A leucine on a strand near the N terminus of the target, a PaaI family thioesterase from Bacteroidota, was the most distinctive residue of the site: the starting nanobody held it by both side chain and backbone. All structures and binding outcomes here were computed predictions, and none was measured experimentally.

Target sequence: MQWLDPVLVKATEGQLTFAYTIRPEMTNPIGTLHGGVTAAIIDDAIGATMFSLGEPHFYTTLNNVIDYFAPAWPGQEVLAITSLIKRGRQIVHAQCEIRERNENKLLARGISNLMRTDRKKEINT

Starting nanobody: EVQLVESGGGLVQAGGSLRLSCVASGIILETSQLAWYRQPPGNERDWVATIKKSRIYYADSVKGRFTVSRDNAKNTLYLQMNSLEPEDTATYYCWDLTNDIWGQGTLVTVSS

This is the structural model for those sequences.
């Protein structure tokens, strides 16, 4: 997701941290980070986490359920901290917290289920 | 189209050094986010380092021993590995996070 411009800044077993800069075009009418962009960040970070495992199959998002706790503003950097809660044969259950980088304030939390497809990265065979 | 090719792997004694290269075609590395990962025998891939523009991040296990650099003219990403330990034995991959493309990997074996 080039538009979101993620940066992988830390990875430990089972948990990745991506940094995102909040830009003015990502805001809602009241000038804070749009909830839809927050959802895209969560989905993007979880997807990148799946790709970082070297898994040859593509995964598709089945759902993304988000709780929003606090606003974010243009110019802020937020951290998307992902965790793979359960990695089954077909279904992955994942979590992603969105935190403001400087104060570590929890801004949002997403829970997602992803389903493995039969498509592989090189070419669908 | 987009292709990443790693090279420079081999057998080295503990305490030694190697420099890995990742040559890209079909993309401009300067504007991409790239990572080095490694896969020890029988284990999952582990993150080693990330580079985007001038920002570089390292895993704690390699910090101070490994250095990432990029030659924009050659469209090549480098990983300089010093003070190698047997635990560094792995197949090393470069990953273009922006395009989700992996190289084929280059094997590094560190003997005691």
């Amino acid at each position: 997701m080039q538009w979101l411009d993620p940066v992988l800044v830390k990875a430990t077993e089972g948990q990745l941290t991506f940094a995102y800069t909040i830009r003015p075009e990502m805001t809602n009418p009241i000038g804070t980070l749009h909830g839809g962009v927050t959802a895209a960040i969560i989905d993007d970070a979880i997807g990148a986490t799946m790709f970082s495992l070297g898994e040859p199959h593509f995964y598709t998002t089945l759902n993304n359920v988000i709780d929003y706790f606090a606003p974010a503003w243009p110019g802020q950097e937020v951290l998307a901290i992902t965790s793979l809660i359960k990695r089954g044969r077909q279904i992955v259950h994942a979590q992603c917290e969105i935190r403001e980088r400087n104060e570590n304030k929890l801004l949002a939390r997403g829970i997602s289920n992803l389903m493995r497809t039969d498509r592989k990265k090189e070419i669908n065979t | 189209e987009v292709q990443l090719v790693e090279s420079g792997g081999g057998l080295v004694q503990a305490g030694g050094s190697l420099r890995l290269s990742c040559v890209a075609s079909g993309i401009i590395l300067e504007t991409s986010q790239l990572a080095w990962y490694r896969q020890p025998p029988g284990n999952e891939r582990d993150w080693v380092a990330t580079i985007k523009k001038s920002r570089i991040y390292y895993a704690d296990s390699v910090k101070g021993r490994f250095t990432v650099s990029r030659d924009n003219a050659k469209n090549t990403l480098y990983l300089q590995m010093n003070s190698l330990e047997p635990e560094d034995t792995a197949t090393y991959y470069c990953w273009d996070l922006t395009n989700d493309i992996w190289g084929q990997g280059t094997l590094v074996t560190v003997s005691s």

Numbering runs sequentially along each chain, not by an antibody scheme. That leucine, target Leu8, lay against the binder's Tyr37, Trp47, Thr50 and Leu97, while binder Gln33 and Thr50 hydrogen-bonded to its backbone. Binder Trp95, Asp100 and Trp102 met a target helix at Phe51 and Ser52. Salt bridges joined binder Glu44, Lys52 and Asp100 to target Arg87, Asp5 and Lys121, respectively. Each design made one substitution in the template, the best binder up to that point.

## Design 1: Trp95Gln

Trp95Gln, in CDR3, ranked worse than the starting nanobody. The indole had rested against target Phe51 and Ser52, and with glutamine the binder could not be placed reliably. A smaller, polar side chain probably could not cover that face of the helix.

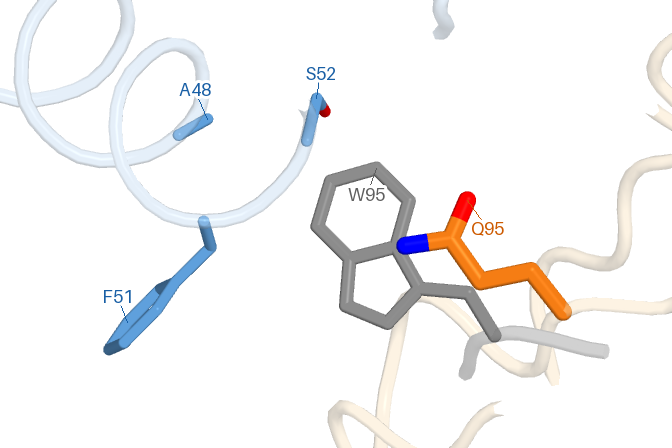
Trp95Gln near target Ala48, Phe51 and Ser52, with the old side chain gray, the new one orange and target residues blue. In every panel, a dashed line is a polar contact in that particular model; the discussion ignores those that don't recur across predictions.

## Design 2: Thr98Met

Thr98Met, also in CDR3, was predicted to strengthen binding and became the template. Threonine had contacted only target Gln2, whereas methionine also reached Met1 and Pro6. The longer, nonpolar chain seemed to suit the target's N-terminal segment, even though binder Thr50 lost its packing against target Leu8.

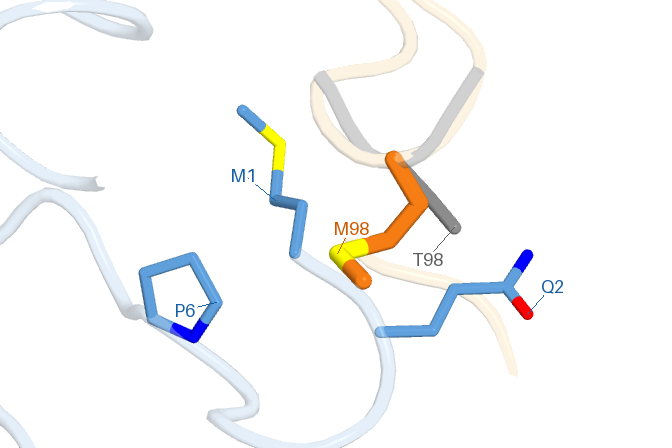
Thr98Met with target Met1, Gln2 and Pro6.

## Design 3: Thr50Leu

Thr50Leu, in CDR2, scored far below the template. Threonine had hydrogen-bonded to the backbone of target Leu8. Leucine has no hydroxyl and needs more room, either of which could have upset the fit against the strand, but the modelled complex was too uncertain to tell.

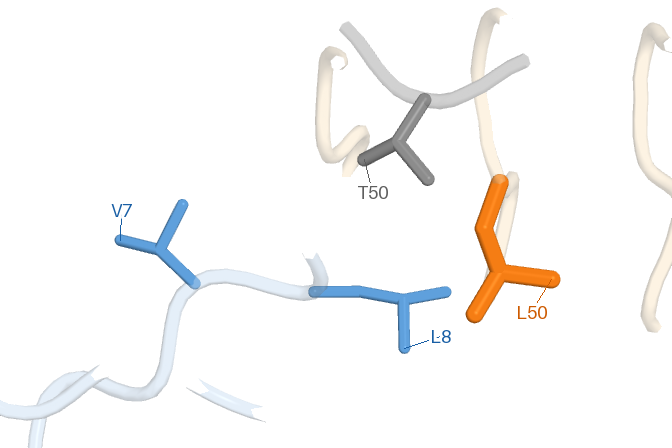
Thr50Leu beside target Val7 and Leu8.

## Design 4: Tyr57Arg

With Tyr57Arg, in CDR2, predicted affinity decreased sharply. The tyrosine had lain against target Val9, and the variant found no convincing binding position. A flexible, charged side chain was presumably a poor replacement for a ring on this nonpolar patch.

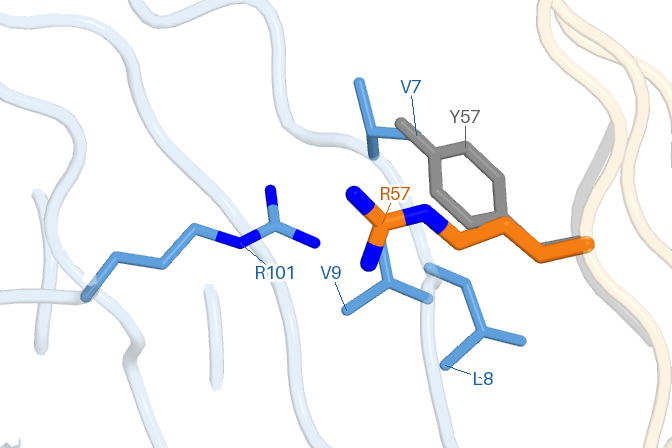
Tyr57Arg laid onto the template's pose, with target Val7, Leu8, Val9 and Arg101.

## Design 5: Tyr57Leu

Tyr57Leu ranked far worse than the template. Leucine offered target Val9 a nonpolar partner, yet the binder's placement was again unreliable. Hydrophobicity alone appeared insufficient, which pointed to the reach or flat face of the ring.

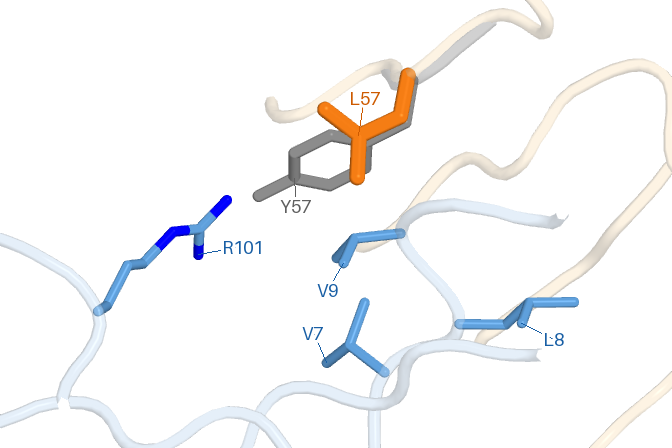
Tyr57Leu laid onto the template's pose, with target Val7, Leu8, Val9 and Arg101.

## Design 6: Asp100Phe

Asp100Phe, in CDR3, was predicted to weaken binding greatly. Aspartate had sat against target Phe51 while pairing with Lys121. Phenylalanine removed the charge and added bulk, and without a trustworthy model of the complex those effects could not be separated.

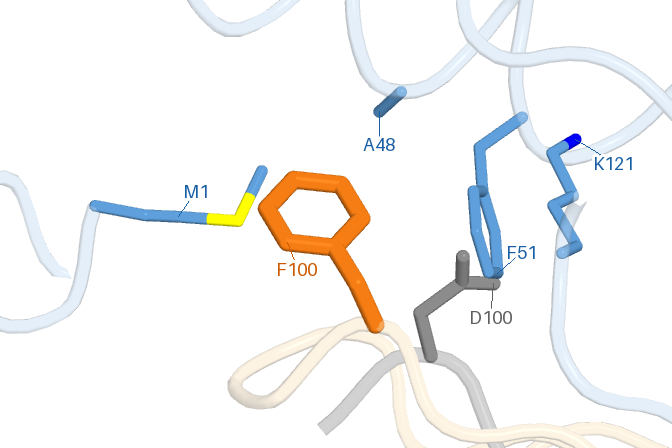
Asp100Phe among target Met1, Ala48, Phe51 and Lys121.

## Design 7: Asp100Asn

Asp100Asn scored about level with the template and was not kept. Asparagine preserved the contact with target Phe51, and a backbone hydrogen bond to Lys121 replaced the salt bridge. Elsewhere, binder Thr50 regained packing with target Leu8, and binder Leu97 gained it with target Phe18. The charge thus looked dispensable when size and polarity were conserved.

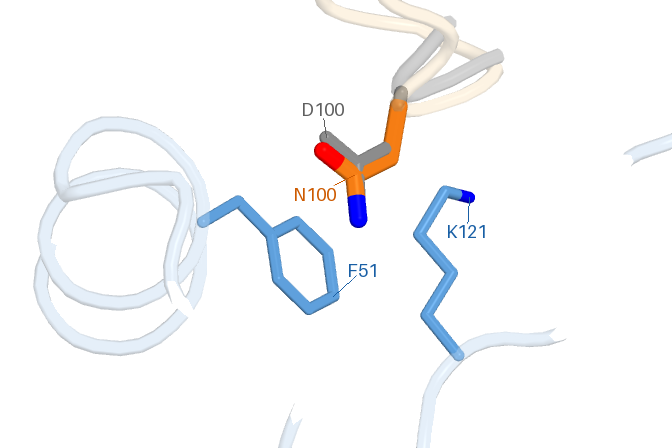
Asp100Asn with target Phe51 and Lys121.

## Design 8: Leu97Tyr

Leu97Tyr, in CDR3, scored far below the template. Leucine had only grazed target Met1, Pro6 and Phe18, suggesting spare room, but tyrosine left the binder without a well-defined position. Its rigid ring or its hydroxyl may have been unwelcome in these nonpolar surroundings.

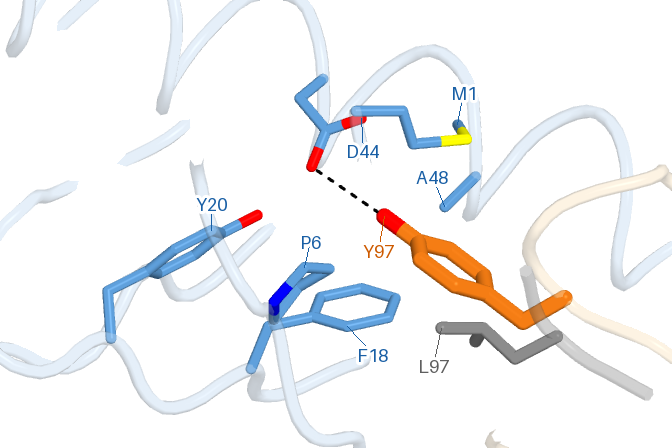
Leu97Tyr among target Met1, Pro6, Phe18, Tyr20, Asp44 and Ala48.

## Design 9: Asp100Glu

Predicted affinity decreased steeply with Asp100Glu. Glutamate retained the charge that had paired with target Lys121, yet no dependable complex emerged. Since asparagine had been tolerated, the extra methylene was the likely problem, perhaps because space beside target Phe51 was tight.

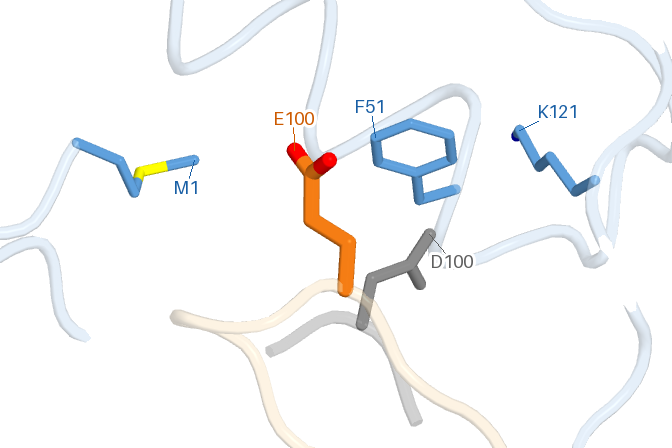
Asp100Glu near target Met1, Phe51 and Lys121.

## Design 10: Leu97Phe

Leu97Phe ranked far worse than the template. Leucine's glancing contacts with target Met1, Pro6 and Phe18 gave way to an uncertain placement of the whole binder. Phenylalanine lacks tyrosine's hydroxyl, so the ring itself was probably the obstacle in both designs.

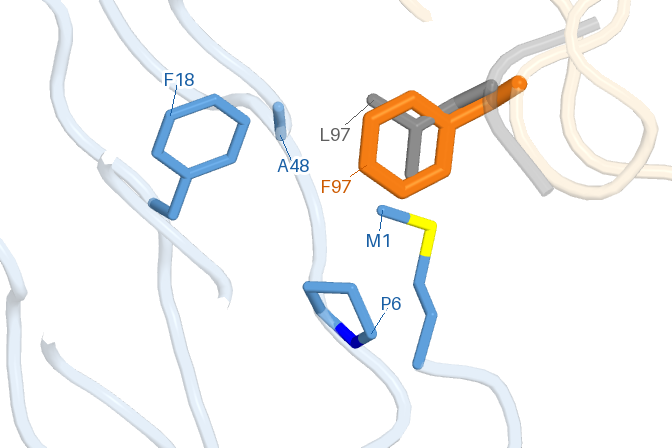
Leu97Phe with target Met1, Pro6, Phe18 and Ala48.

## Design 11: Leu97Met

Leu97Met scored above the template and was carried forward alongside Met98. Where leucine had merely brushed target Pro6 and Phe18, methionine settled against them, and binder Thr50 recovered its packing with target Leu8. An unbranched, flexible chain could apparently enter a space that leucine underfilled and the rings did not fit.

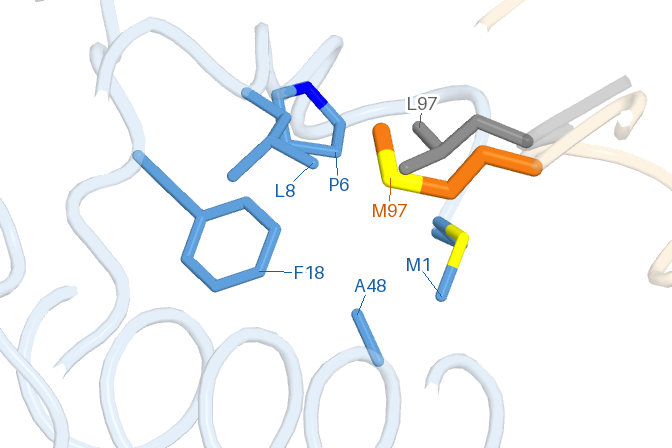
Leu97Met among target Met1, Pro6, Leu8, Phe18 and Ala48.

## Design 12: Arg55Asp

With Arg55Asp, in CDR2, predicted affinity increased, and this design became the template. Arginine had made only marginal contact with target Val7 and Glu77, and aspartate made no persistent contact at all. The contacts did not explain the gain.

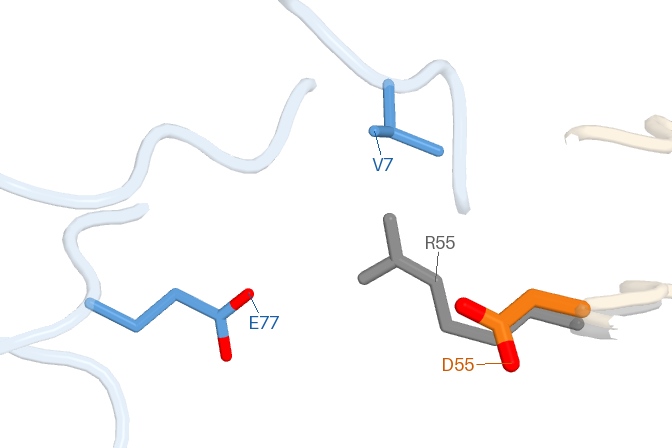
Arg55Asp with target Val7 and Glu77.

## Design 13: Asp100Leu

Asp100Leu ranked far worse than the new template. Leucine still met target Phe51 but lost the salt bridge to Lys121. Binder Gln33 also lost its hydrogen bond to the target Leu8 backbone, while binder Met98 and Trp102 came away from target Pro6 and Gly54, respectively. A nonpolar side chain here seemed to unsettle the wider interface.

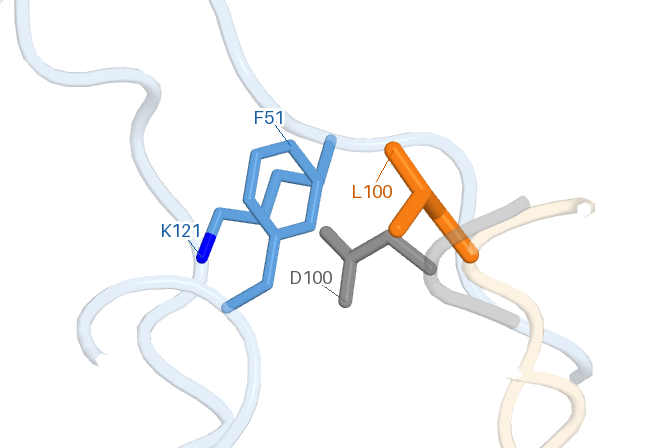
Asp100Leu beside target Phe51 and Lys121.

## Design 14: Trp95Lys

Trp95Lys was predicted to weaken binding severely. The indole that had covered target Phe51 and Ser52 was gone, and the binder could not be positioned with confidence. Lysine is long but narrow, and its charge probably sat poorly against this uncharged part of the helix.

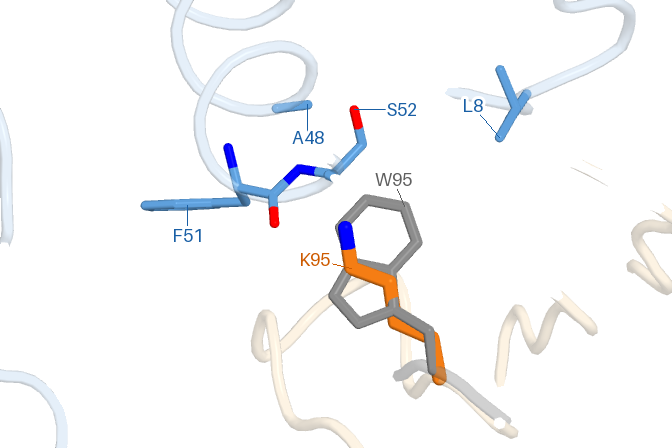
Trp95Lys laid onto the template's pose, with target Leu8, Ala48, Phe51 and Ser52.

## Design 15: Tyr57Phe

Tyr57Phe left predicted affinity essentially unchanged, and the template kept its tyrosine. Both rings lay against target Val7 and Val9. Set beside the arginine and leucine designs, this suggested that the aromatic ring mattered and the hydroxyl added little.

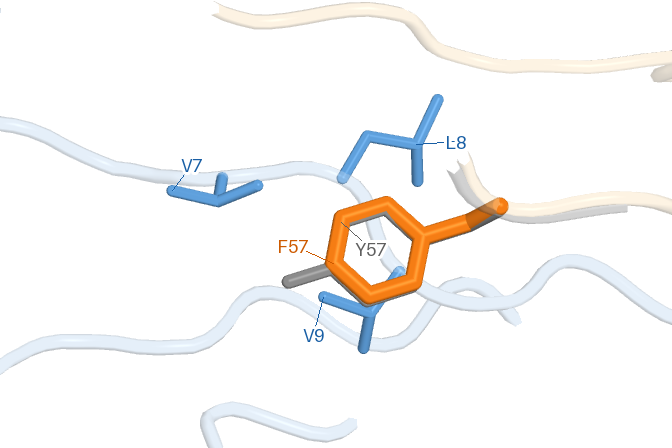
Tyr57Phe with target Val7, Leu8 and Val9.

## Design 16: Trp95Pro

Trp95Pro scored far below the template. Proline gave up the contacts with target Phe51 and Ser52 and formed no lasting ones of its own. Binder Met97 shifted from target Pro6 to Leu8, binder Met98 left target Met1 and Gln2 for Phe18, and binder Arg45 gained a hydrogen bond to the target Phe51 backbone. The rearrangement apparently could not make up for the missing indole, and proline may also have distorted the base of CDR3.

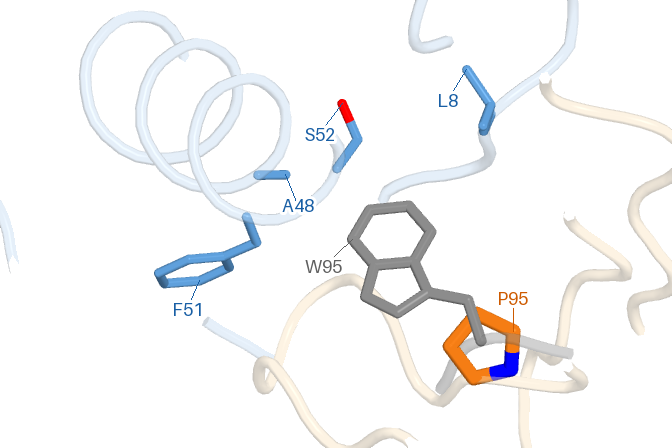
Trp95Pro with target Leu8, Ala48, Phe51 and Ser52.

## Design 17: Ile101Val

Ile101Val, in CDR3, ranked about the same as the template and was not adopted. Either side chain only skimmed target Asn124, so removing a methyl group at this peripheral position probably changed little.

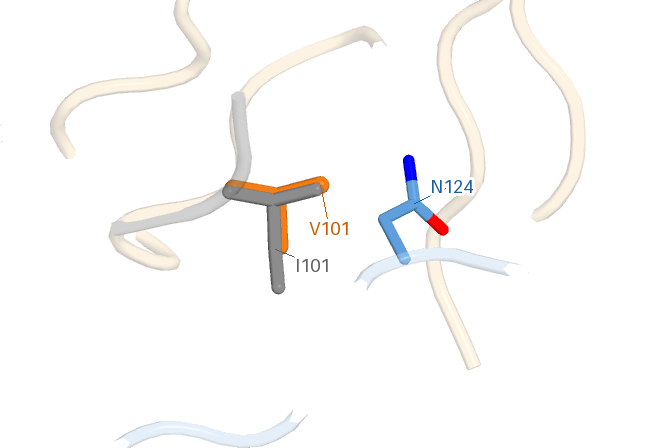
Ile101Val near target Asn124.

## The final design and the target's preferences

The best overall was design 12, which combined Thr98Met, Leu97Met and Arg55Asp. It ranked far better than the starting nanobody, and its interface was predicted with moderate confidence.

Final nanobody: EVQLVESGGGLVQAGGSLRLSCVASGIILETSQLAWYRQPPGNERDWVATIKKSDIYYADSVKGRFTVSRDNAKNTLYLQMNSLEPEDTATYYCWDMMNDIWGQGTLVTVSS

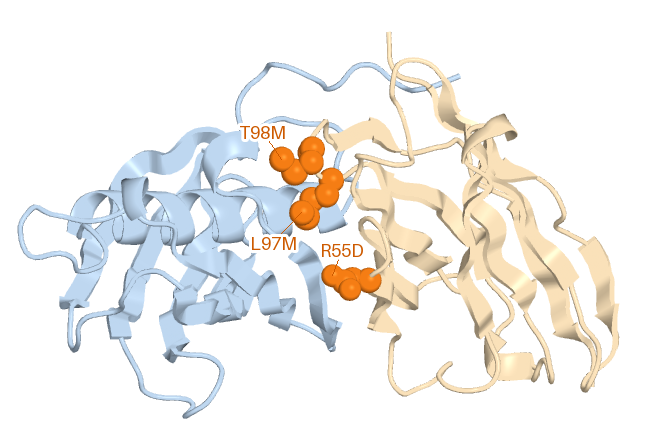
The final complex, with the target pale blue, the binder pale orange and the substituted side chains Asp55, Met97 and Met98 as orange spheres.

Along the target's strand, the predictions favored an aromatic ring at binder position 57, either tyrosine or phenylalanine, over target Val7 and Val9, and a small hydrogen-bonding threonine at 50 against the Leu8 backbone. Binder Gln33, Tyr37 and Trp47 completed that grip, with Glu44, Lys52 and Trp102 adding further contacts, although none of these was tested by substitution. At the target's helix, the preference was for the broad face of tryptophan at binder position 95 and a short polar residue, aspartate or asparagine, at 100.

For the target's N-terminal segment and Phe18, the predictions favored flexible, nonpolar methionines at binder positions 97 and 98. They also preferred aspartate to arginine at 55, for no reason evident in the contacts. The choices they argued against were aromatic rings at 97, leucine at 50, longer or nonpolar side chains at 100, and loss of the aromatic ring at 57 or 95.